Researcher: The target is a YdhG-like domain-containing protein from Bacillales: MTKQKPQNIDEYVSQFPLETQRTLNALLTCLSEVVPEAEKGLKWGVPAFTYRRVLFTVGAFKNHINFYPTPATINTFNKELKPFSTTKSAIQLQLNQPLPFKLIREIARHRFKDVVENDAKWM

The starting nanobody, numbered sequentially along its chain, is: QWQLVESGGGLVQAGGSLRLSCTASGFTVDFAFIGWYRQTAGNEREWVAFIFPGGDLNYADSVKGRFTISRDNAKNTVYLQMNSLKPEDTAVYYCAAGNDSDIDPSWGQGTPVTVSS

Predicted structure:
Amino acid sequence: MTKQKPQNIDEYVSQFPLETQRTLNALLTCLSEVVPEAEKGLKWGVPAFTYRRVLFTVGAFKNHINFYPTPATINTFNKELKPFSTTKSAIQLQLNQPLPFKLIREIARHRFKDVVENDAKWM
Amino acid sequence: QWQLVESGGGLVQAGGSLRLSCTASGFTVDFAFIGWYRQTAGNEREWVAFIFPGGDLNYADSVKGRFTISRDNAKNTVYLQMNSLKPEDTAVYYCAAGNDSDIDPSWGQGTPVTVSS
């Protein structure tokens, strides 16, 4: 049997349990609405939004989803992000909790603006 | 410039073990999407294992339970510990990392692994 790897975002999402799919799709829809100009596809094996540069990526794991808006963007929002689980590069979103859509939109807009106005690199 | 150098490949009998290393320069592996692909002759590169920013790990089904990816931030190096090797694991193994441009990953030169029956 030939091992299958996903070739697009829909295939990527479909490989996860339904609860994960719902949260992934909610996040991806939110990001698409914030930056409709972005091209969407897979980069580094995960959903990625691109406009001149990679804006942000999303990765799903067994018990959570990570939103990767760049280390610089996370640092900019470090106070707003205090209530959330984060690393230097990822905002960890729990599958059993509502997504913080208002904050996610603000972060995504900030990263997009930074690319457009400052040619901000991923790292 | 981002650079990746693989090492540790070689010839090993089935059931044996090898440890591959990927040493990075020009960026910090702690912040990168970094991991391993492999390629057999005439085929596309196949994803094997990745370590994500923040420390999450992901493995291809064909290697789960046999391979372990890890990272040593002090040496700026990512490792692939390969145990219980099978002839099917024979390939050139490439280290890959997401780079600071949005176009393509950075690739190492590859390190060949041959698993004899």

Modeller: All structures and binding outcomes here are computed predictions, not measurements.

Researcher: If I introduce F52M into the binder, does predicted binding go down?

Modeller: Yes, it drops. F52 in CDR2 rests against target V46, F61 and Y68, while the mutant has no reliable pose. Flexible methionine probably fits this largely aromatic patch less well than a flat ring.

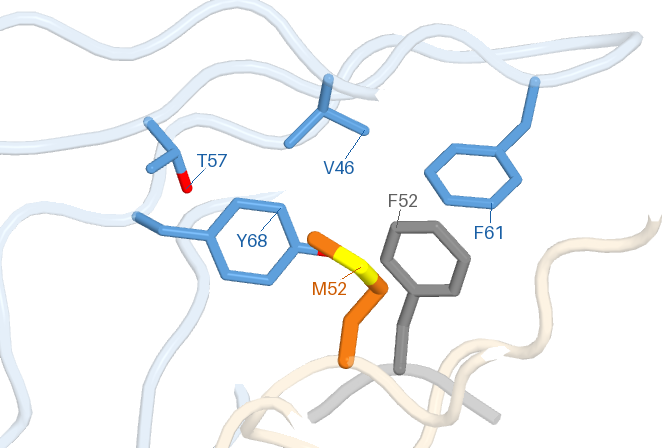
F52M near target V46, F61 and Y68, with the old side chain gray, the new one orange and target residues blue. Here and below, any dashes link polar atoms that lie close in one sampled model; only those that persist from model to model count as bonds in the text.

Researcher: Does P53Y compromise binding relative to the running best, still the starting design?

Modeller: Yes, it is predicted to. P53 in CDR2 lies against target Y68 and S89. With tyrosine the placement is uncertain, perhaps because the loop needs proline's compactness or rigidity.

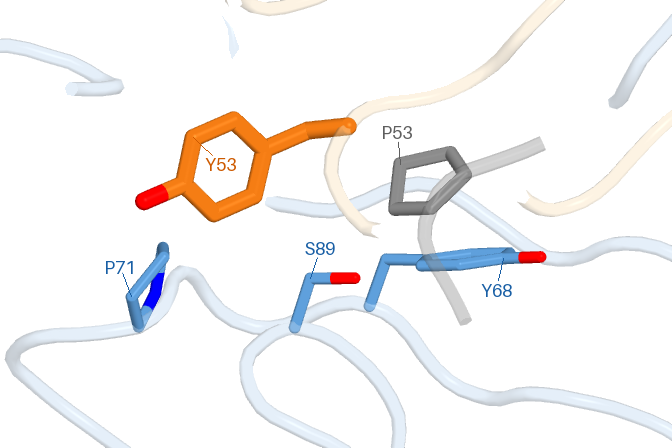
P53Y near target Y68, P71 and S89.

Researcher: What would you expect D56T to do to binding?

Modeller: Probably weaken it. D56 in CDR2 touches target F61 and hydrogen-bonds to target H64 and N66. No dependable pose emerges with threonine, whose hydroxyl may be a poor substitute for the carboxylate.

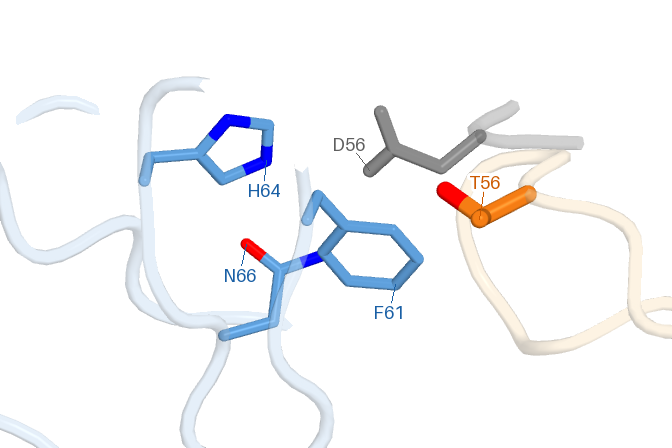
D56T near target F61, H64 and N66.

Researcher: And if I introduce D56A, does binding go down?

Modeller: Yes, predicted binding falls, and the pose is again unsettled. Alanine's side chain cannot hydrogen-bond, so both substitutions suggest that aspartate's bonds to target H64 and N66 matter.

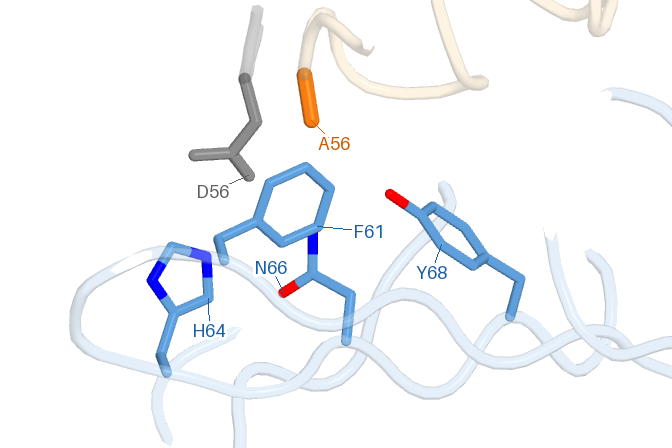
D56A near target F61, H64, N66 and Y68.

Researcher: Does P53H compromise binding?

Modeller: Yes, it is predicted to be weaker, with no trustworthy geometry. As with tyrosine, a larger residue with a freer backbone seems ill suited to proline's place against target Y68 and S89.

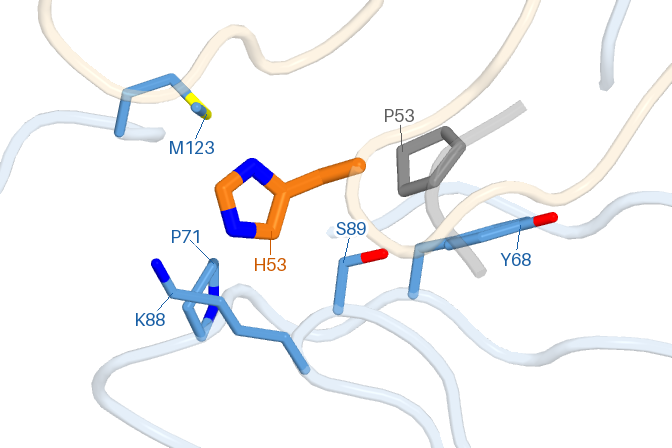
P53H near target Y68, P71, K88 and S89.

Researcher: What would you expect from F33Y/D100H/S101D?

Modeller: Probably much stronger binding, making this the running best. The pose shifts. In CDR1, Y33 keeps phenylalanine's contacts with target W44 and W122, gives up Y68, and hydrogen-bonds to target T57.

In CDR3, the old D100 touches target K121 and bonds through its backbone to target R53. H100 instead pairs backbones with target V54 and nestles among target V54, F56, Y68, T70 and W122. Where S101 only grazes target R53, D101 takes over D100's contacts, also touching target W122 and bonding to its backbone.

Binder N99 and I103 gain contact with target W122 and T50 respectively, while binder W2 leaves target M123. Fuller CDR3 packing may explain the gain, but no single change can be credited.

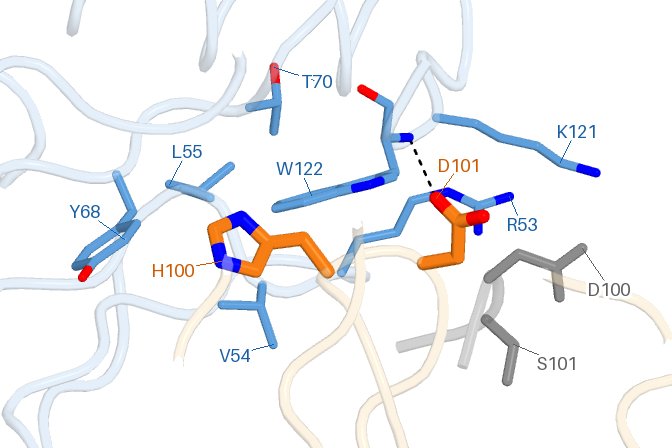
D100H/S101D near target R53, V54, Y68, K121 and W122, with the old binder laid onto the new pose.

Researcher: If I now introduce H100Y, does binding go down?

Modeller: Yes, predicted binding drops sharply. Tyrosine keeps histidine's contacts, reaches target L55, and hydrogen-bonds to target T57 and the Y68 backbone. Binder D101 also gains a salt bridge to target R53. These contacts don't explain the loss, though the larger ring might strain the fit.

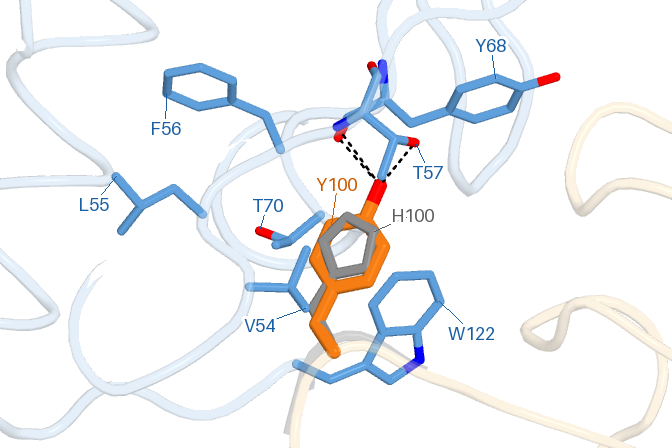
H100Y near target V54, L55, T57, Y68 and W122.

Researcher: Does F31D compromise binding relative to the running best?

Modeller: No, it's a large predicted improvement and is carried forward. F31 in CDR1 leans on target K88 and M123, with a backbone hydrogen bond to target W122. D31 forms a salt bridge with that lysine and both touches and hydrogen-bonds to the tryptophan. A negative charge probably suits the lysine's neighbourhood better than a hydrophobic ring.

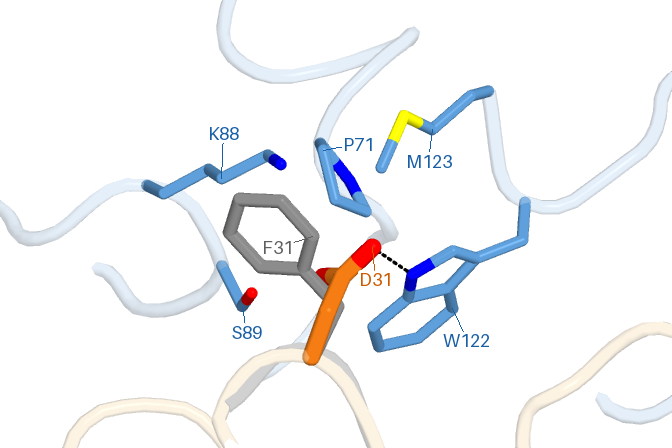
F31D near target K88, W122 and M123.

Researcher: What would you expect F52I/N99T/P105E to do?

Modeller: Probably weaken binding greatly. The mutant cannot be placed reliably. It removes the ring facing target V46, F61 and Y68, and alters CDR3 where N99 meets target W122 and P105 skims target W44. Losing the ring may contribute, as with F52M, but the effects are entangled.

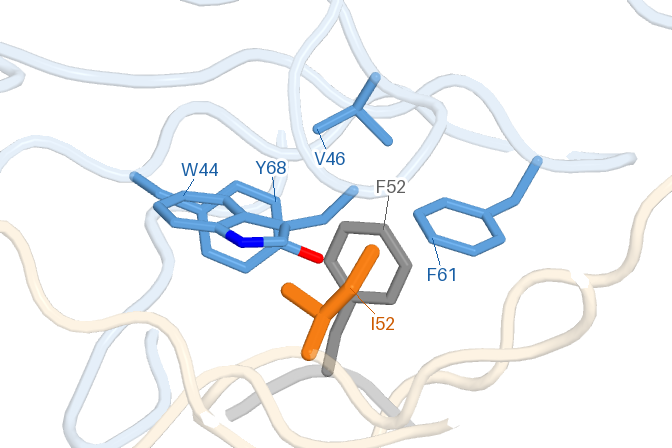
F52I near target W44, V46, F61 and Y68.

Researcher: If I introduce F52L/D56L/H100Y, does binding go down?

Modeller: Yes, steeply in the prediction, with no clear pose. The binder loses the F52 ring and the carboxylate that bonds to target H64 and N66, and H100Y is unfavorable alone. Any of them could contribute.

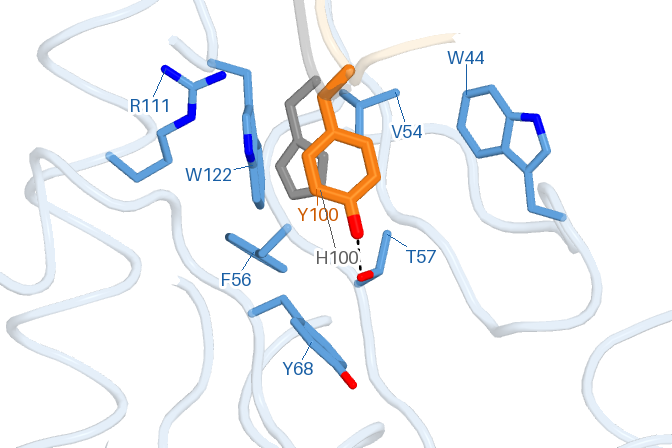
H100Y near target V54, F56, Y68 and W122.

Researcher: Does G98W/H100F/D101Y compromise binding?

Modeller: Yes, it is predicted to, severely. In the running best, G98 brushes target W44, while H100 and D101 hold CDR3 against target R53, V54 and W122. Bulky aromatics may overcrowd this stretch, but the mutant's geometry is too uncertain to tell.

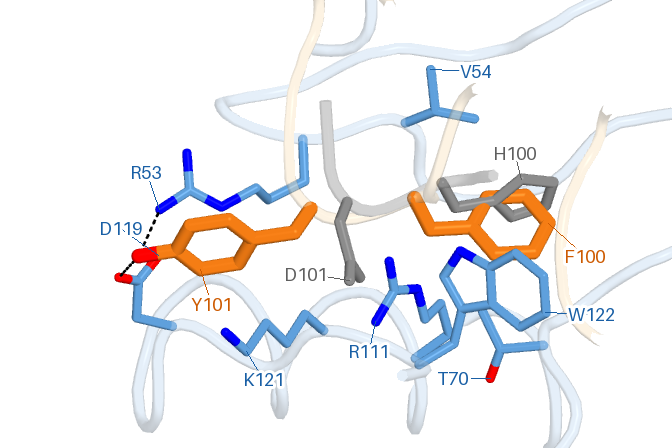
H100F/D101Y near target R53, V54, K121 and W122.

Researcher: What would you expect from N99K?

Modeller: Probably much weaker binding. N99 sits against target W122, and lysine yields no credible arrangement. Its length or charge may be unwelcome near target K121 and W122.

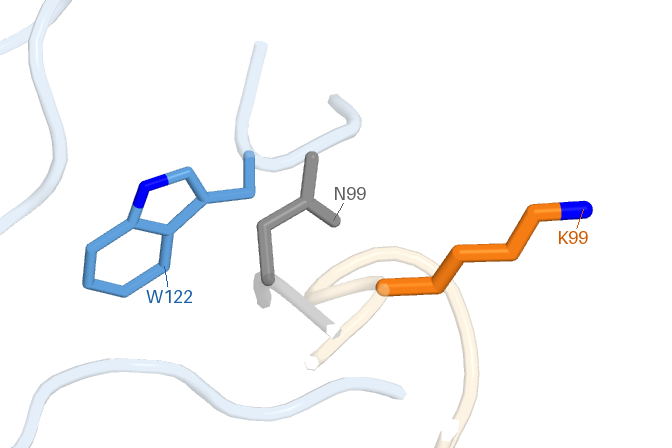
N99K near target W122.

Researcher: If I introduce L57T, does binding go down?

Modeller: No, predicted binding goes up, and this becomes the running best. Either side chain at this CDR2 position only grazes target F61, and binder W47 loses contact with target G45. The contacts leave the gain unexplained.

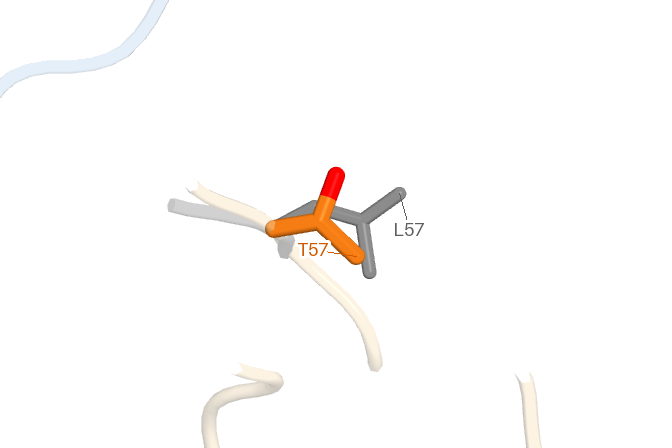
L57T, with no target residue close enough to be drawn.

Researcher: Does D101P compromise binding relative to that design?

Modeller: Yes, the predicted loss is large, and the pose is in doubt. D101 touches target K121, bonds through its backbone to target R53, and bonds to the target's W122 backbone. Proline removes both the carboxylate and the backbone NH, and may distort the loop.

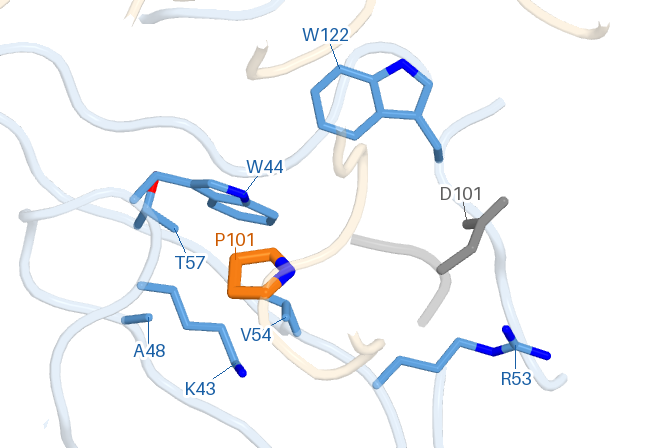
D101P laid onto the earlier design's pose, near target W44, R53, V54 and W122.

Researcher: What would you expect I103N to do?

Modeller: Probably weaken binding a lot. This CDR3 position keeps its backbone hydrogen bond to target K43 but stops packing against target T50 and R53, which likely calls for a hydrophobic side chain. Despite some new contacts elsewhere, binder D31 loses its hydrogen bond to target W122, and binder E46 its salt bridge to target K5.

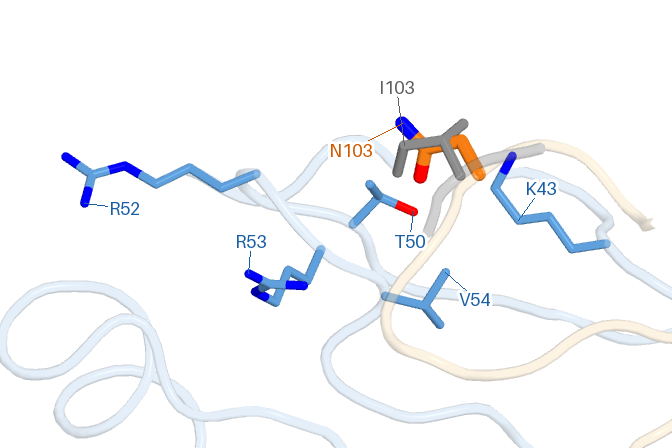
I103N near target K43, T50 and R53.

Researcher: If I introduce D31P/Y33V/D102E, does binding go down?

Modeller: Yes, predicted binding plunges, leaving no convincing pose. Proline cannot form D31's salt bridge to target K88, and valine lacks Y33's ring for target W44 and W122 and its hydroxyl for target T57. D102 hardly reaches target V54, so the CDR1 changes are likelier causes, though neither is isolated.

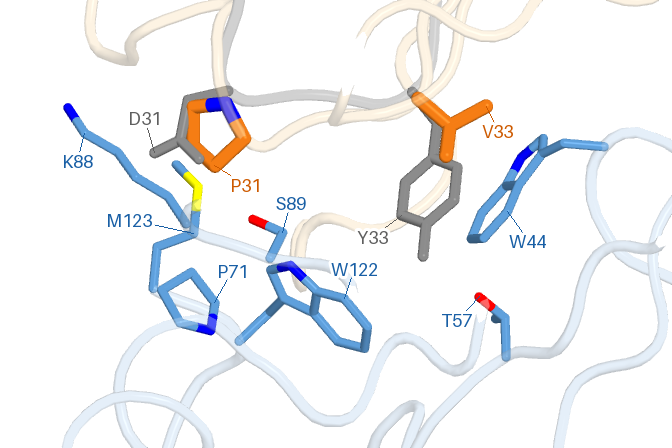
D31P/Y33V near target W44, T57, K88 and W122.

Researcher: Does F50I compromise binding?

Modeller: Yes, modelled binding is weaker. Both residues at this CDR2 position contact target W44, but in the mutant binder W47 loses its hold on target K5, and binder D56 its bond to target H64. The ring may help seat the surrounding interface.

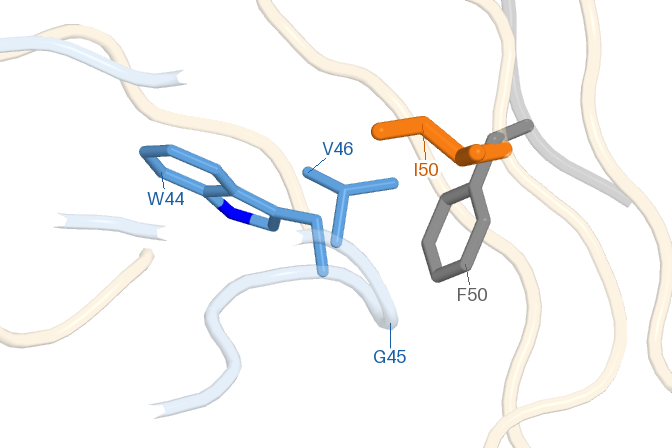
F50I near target W44, G45 and V46.

Researcher: What would you expect D30E/F52Y/D102R to do to binding, if anything?

Modeller: Probably nothing, so the running best stays. Y52 keeps phenylalanine's contacts, adds target W44 and hydrogen-bonds to its backbone. Binder position 30 still has no steady partner, and 102 still only skims target V54. Binder D31 and D101 gain some packing, while I103 loses target T50. Keeping the ring may explain the tolerance, though opposing effects could cancel.

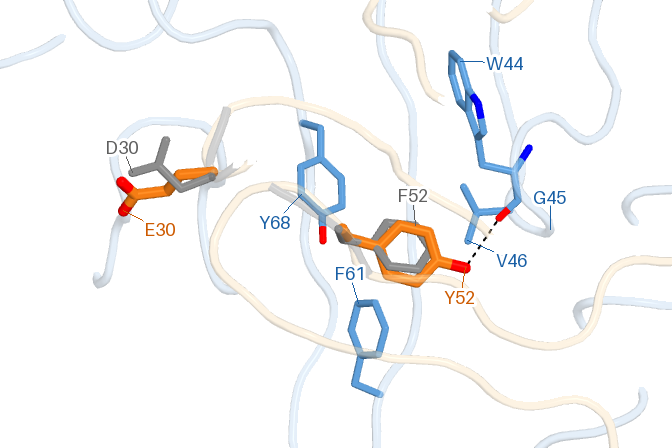
F52Y/D30E, shown with target W44, V46, F61 and Y68.

Researcher: Which design is best overall?

Modeller: F31D/F33Y/L57T/D100H/S101D, predicted to bind far better than the start: QWQLVESGGGLVQAGGSLRLSCTASGFTVDDAYIGWYRQTAGNEREWVAFIFPGGDTNYADSVKGRFTISRDNAKNTVYLQMNSLKPEDTAVYYCAAGNHDDIDPSWGQGTPVTVSS

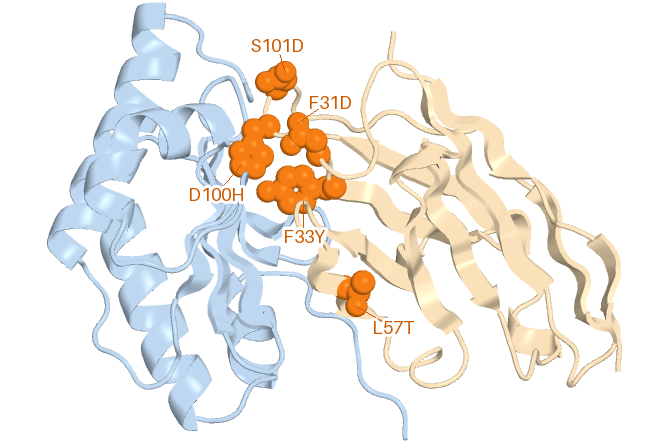
The final complex, with the target pale blue, the binder pale orange and side chains that differ from the start as orange spheres.

Researcher: What does this target want from a binder?

Modeller: The predictions favor close packing on its aromatic residues, supported by well-placed aspartates. In CDR1, that means acidic D31 beside target K88, and aromatic Y33 against target W44 and W122. In CDR2, they favor F50 on target W44, an aromatic ring at 52 facing target V46, F61 and Y68, compact P53, D56 bonding to target H64 and N66, and threonine over leucine at 57.

In CDR3, they favor N99 against target W122, H100 among target V54, F56 and Y68, D101 linking target R53 and W122, and hydrophobic I103 against target T50 and R53. The gain from Y33, H100 and D101 belongs to them as a set.

They disfavor removing the rings at binder positions 50 and 52, replacing D56, enlarging P53 or H100, and placing lysine at 99, proline at 101 or asparagine at 103. As H100Y shows, extra contacts need not mean stronger predicted binding.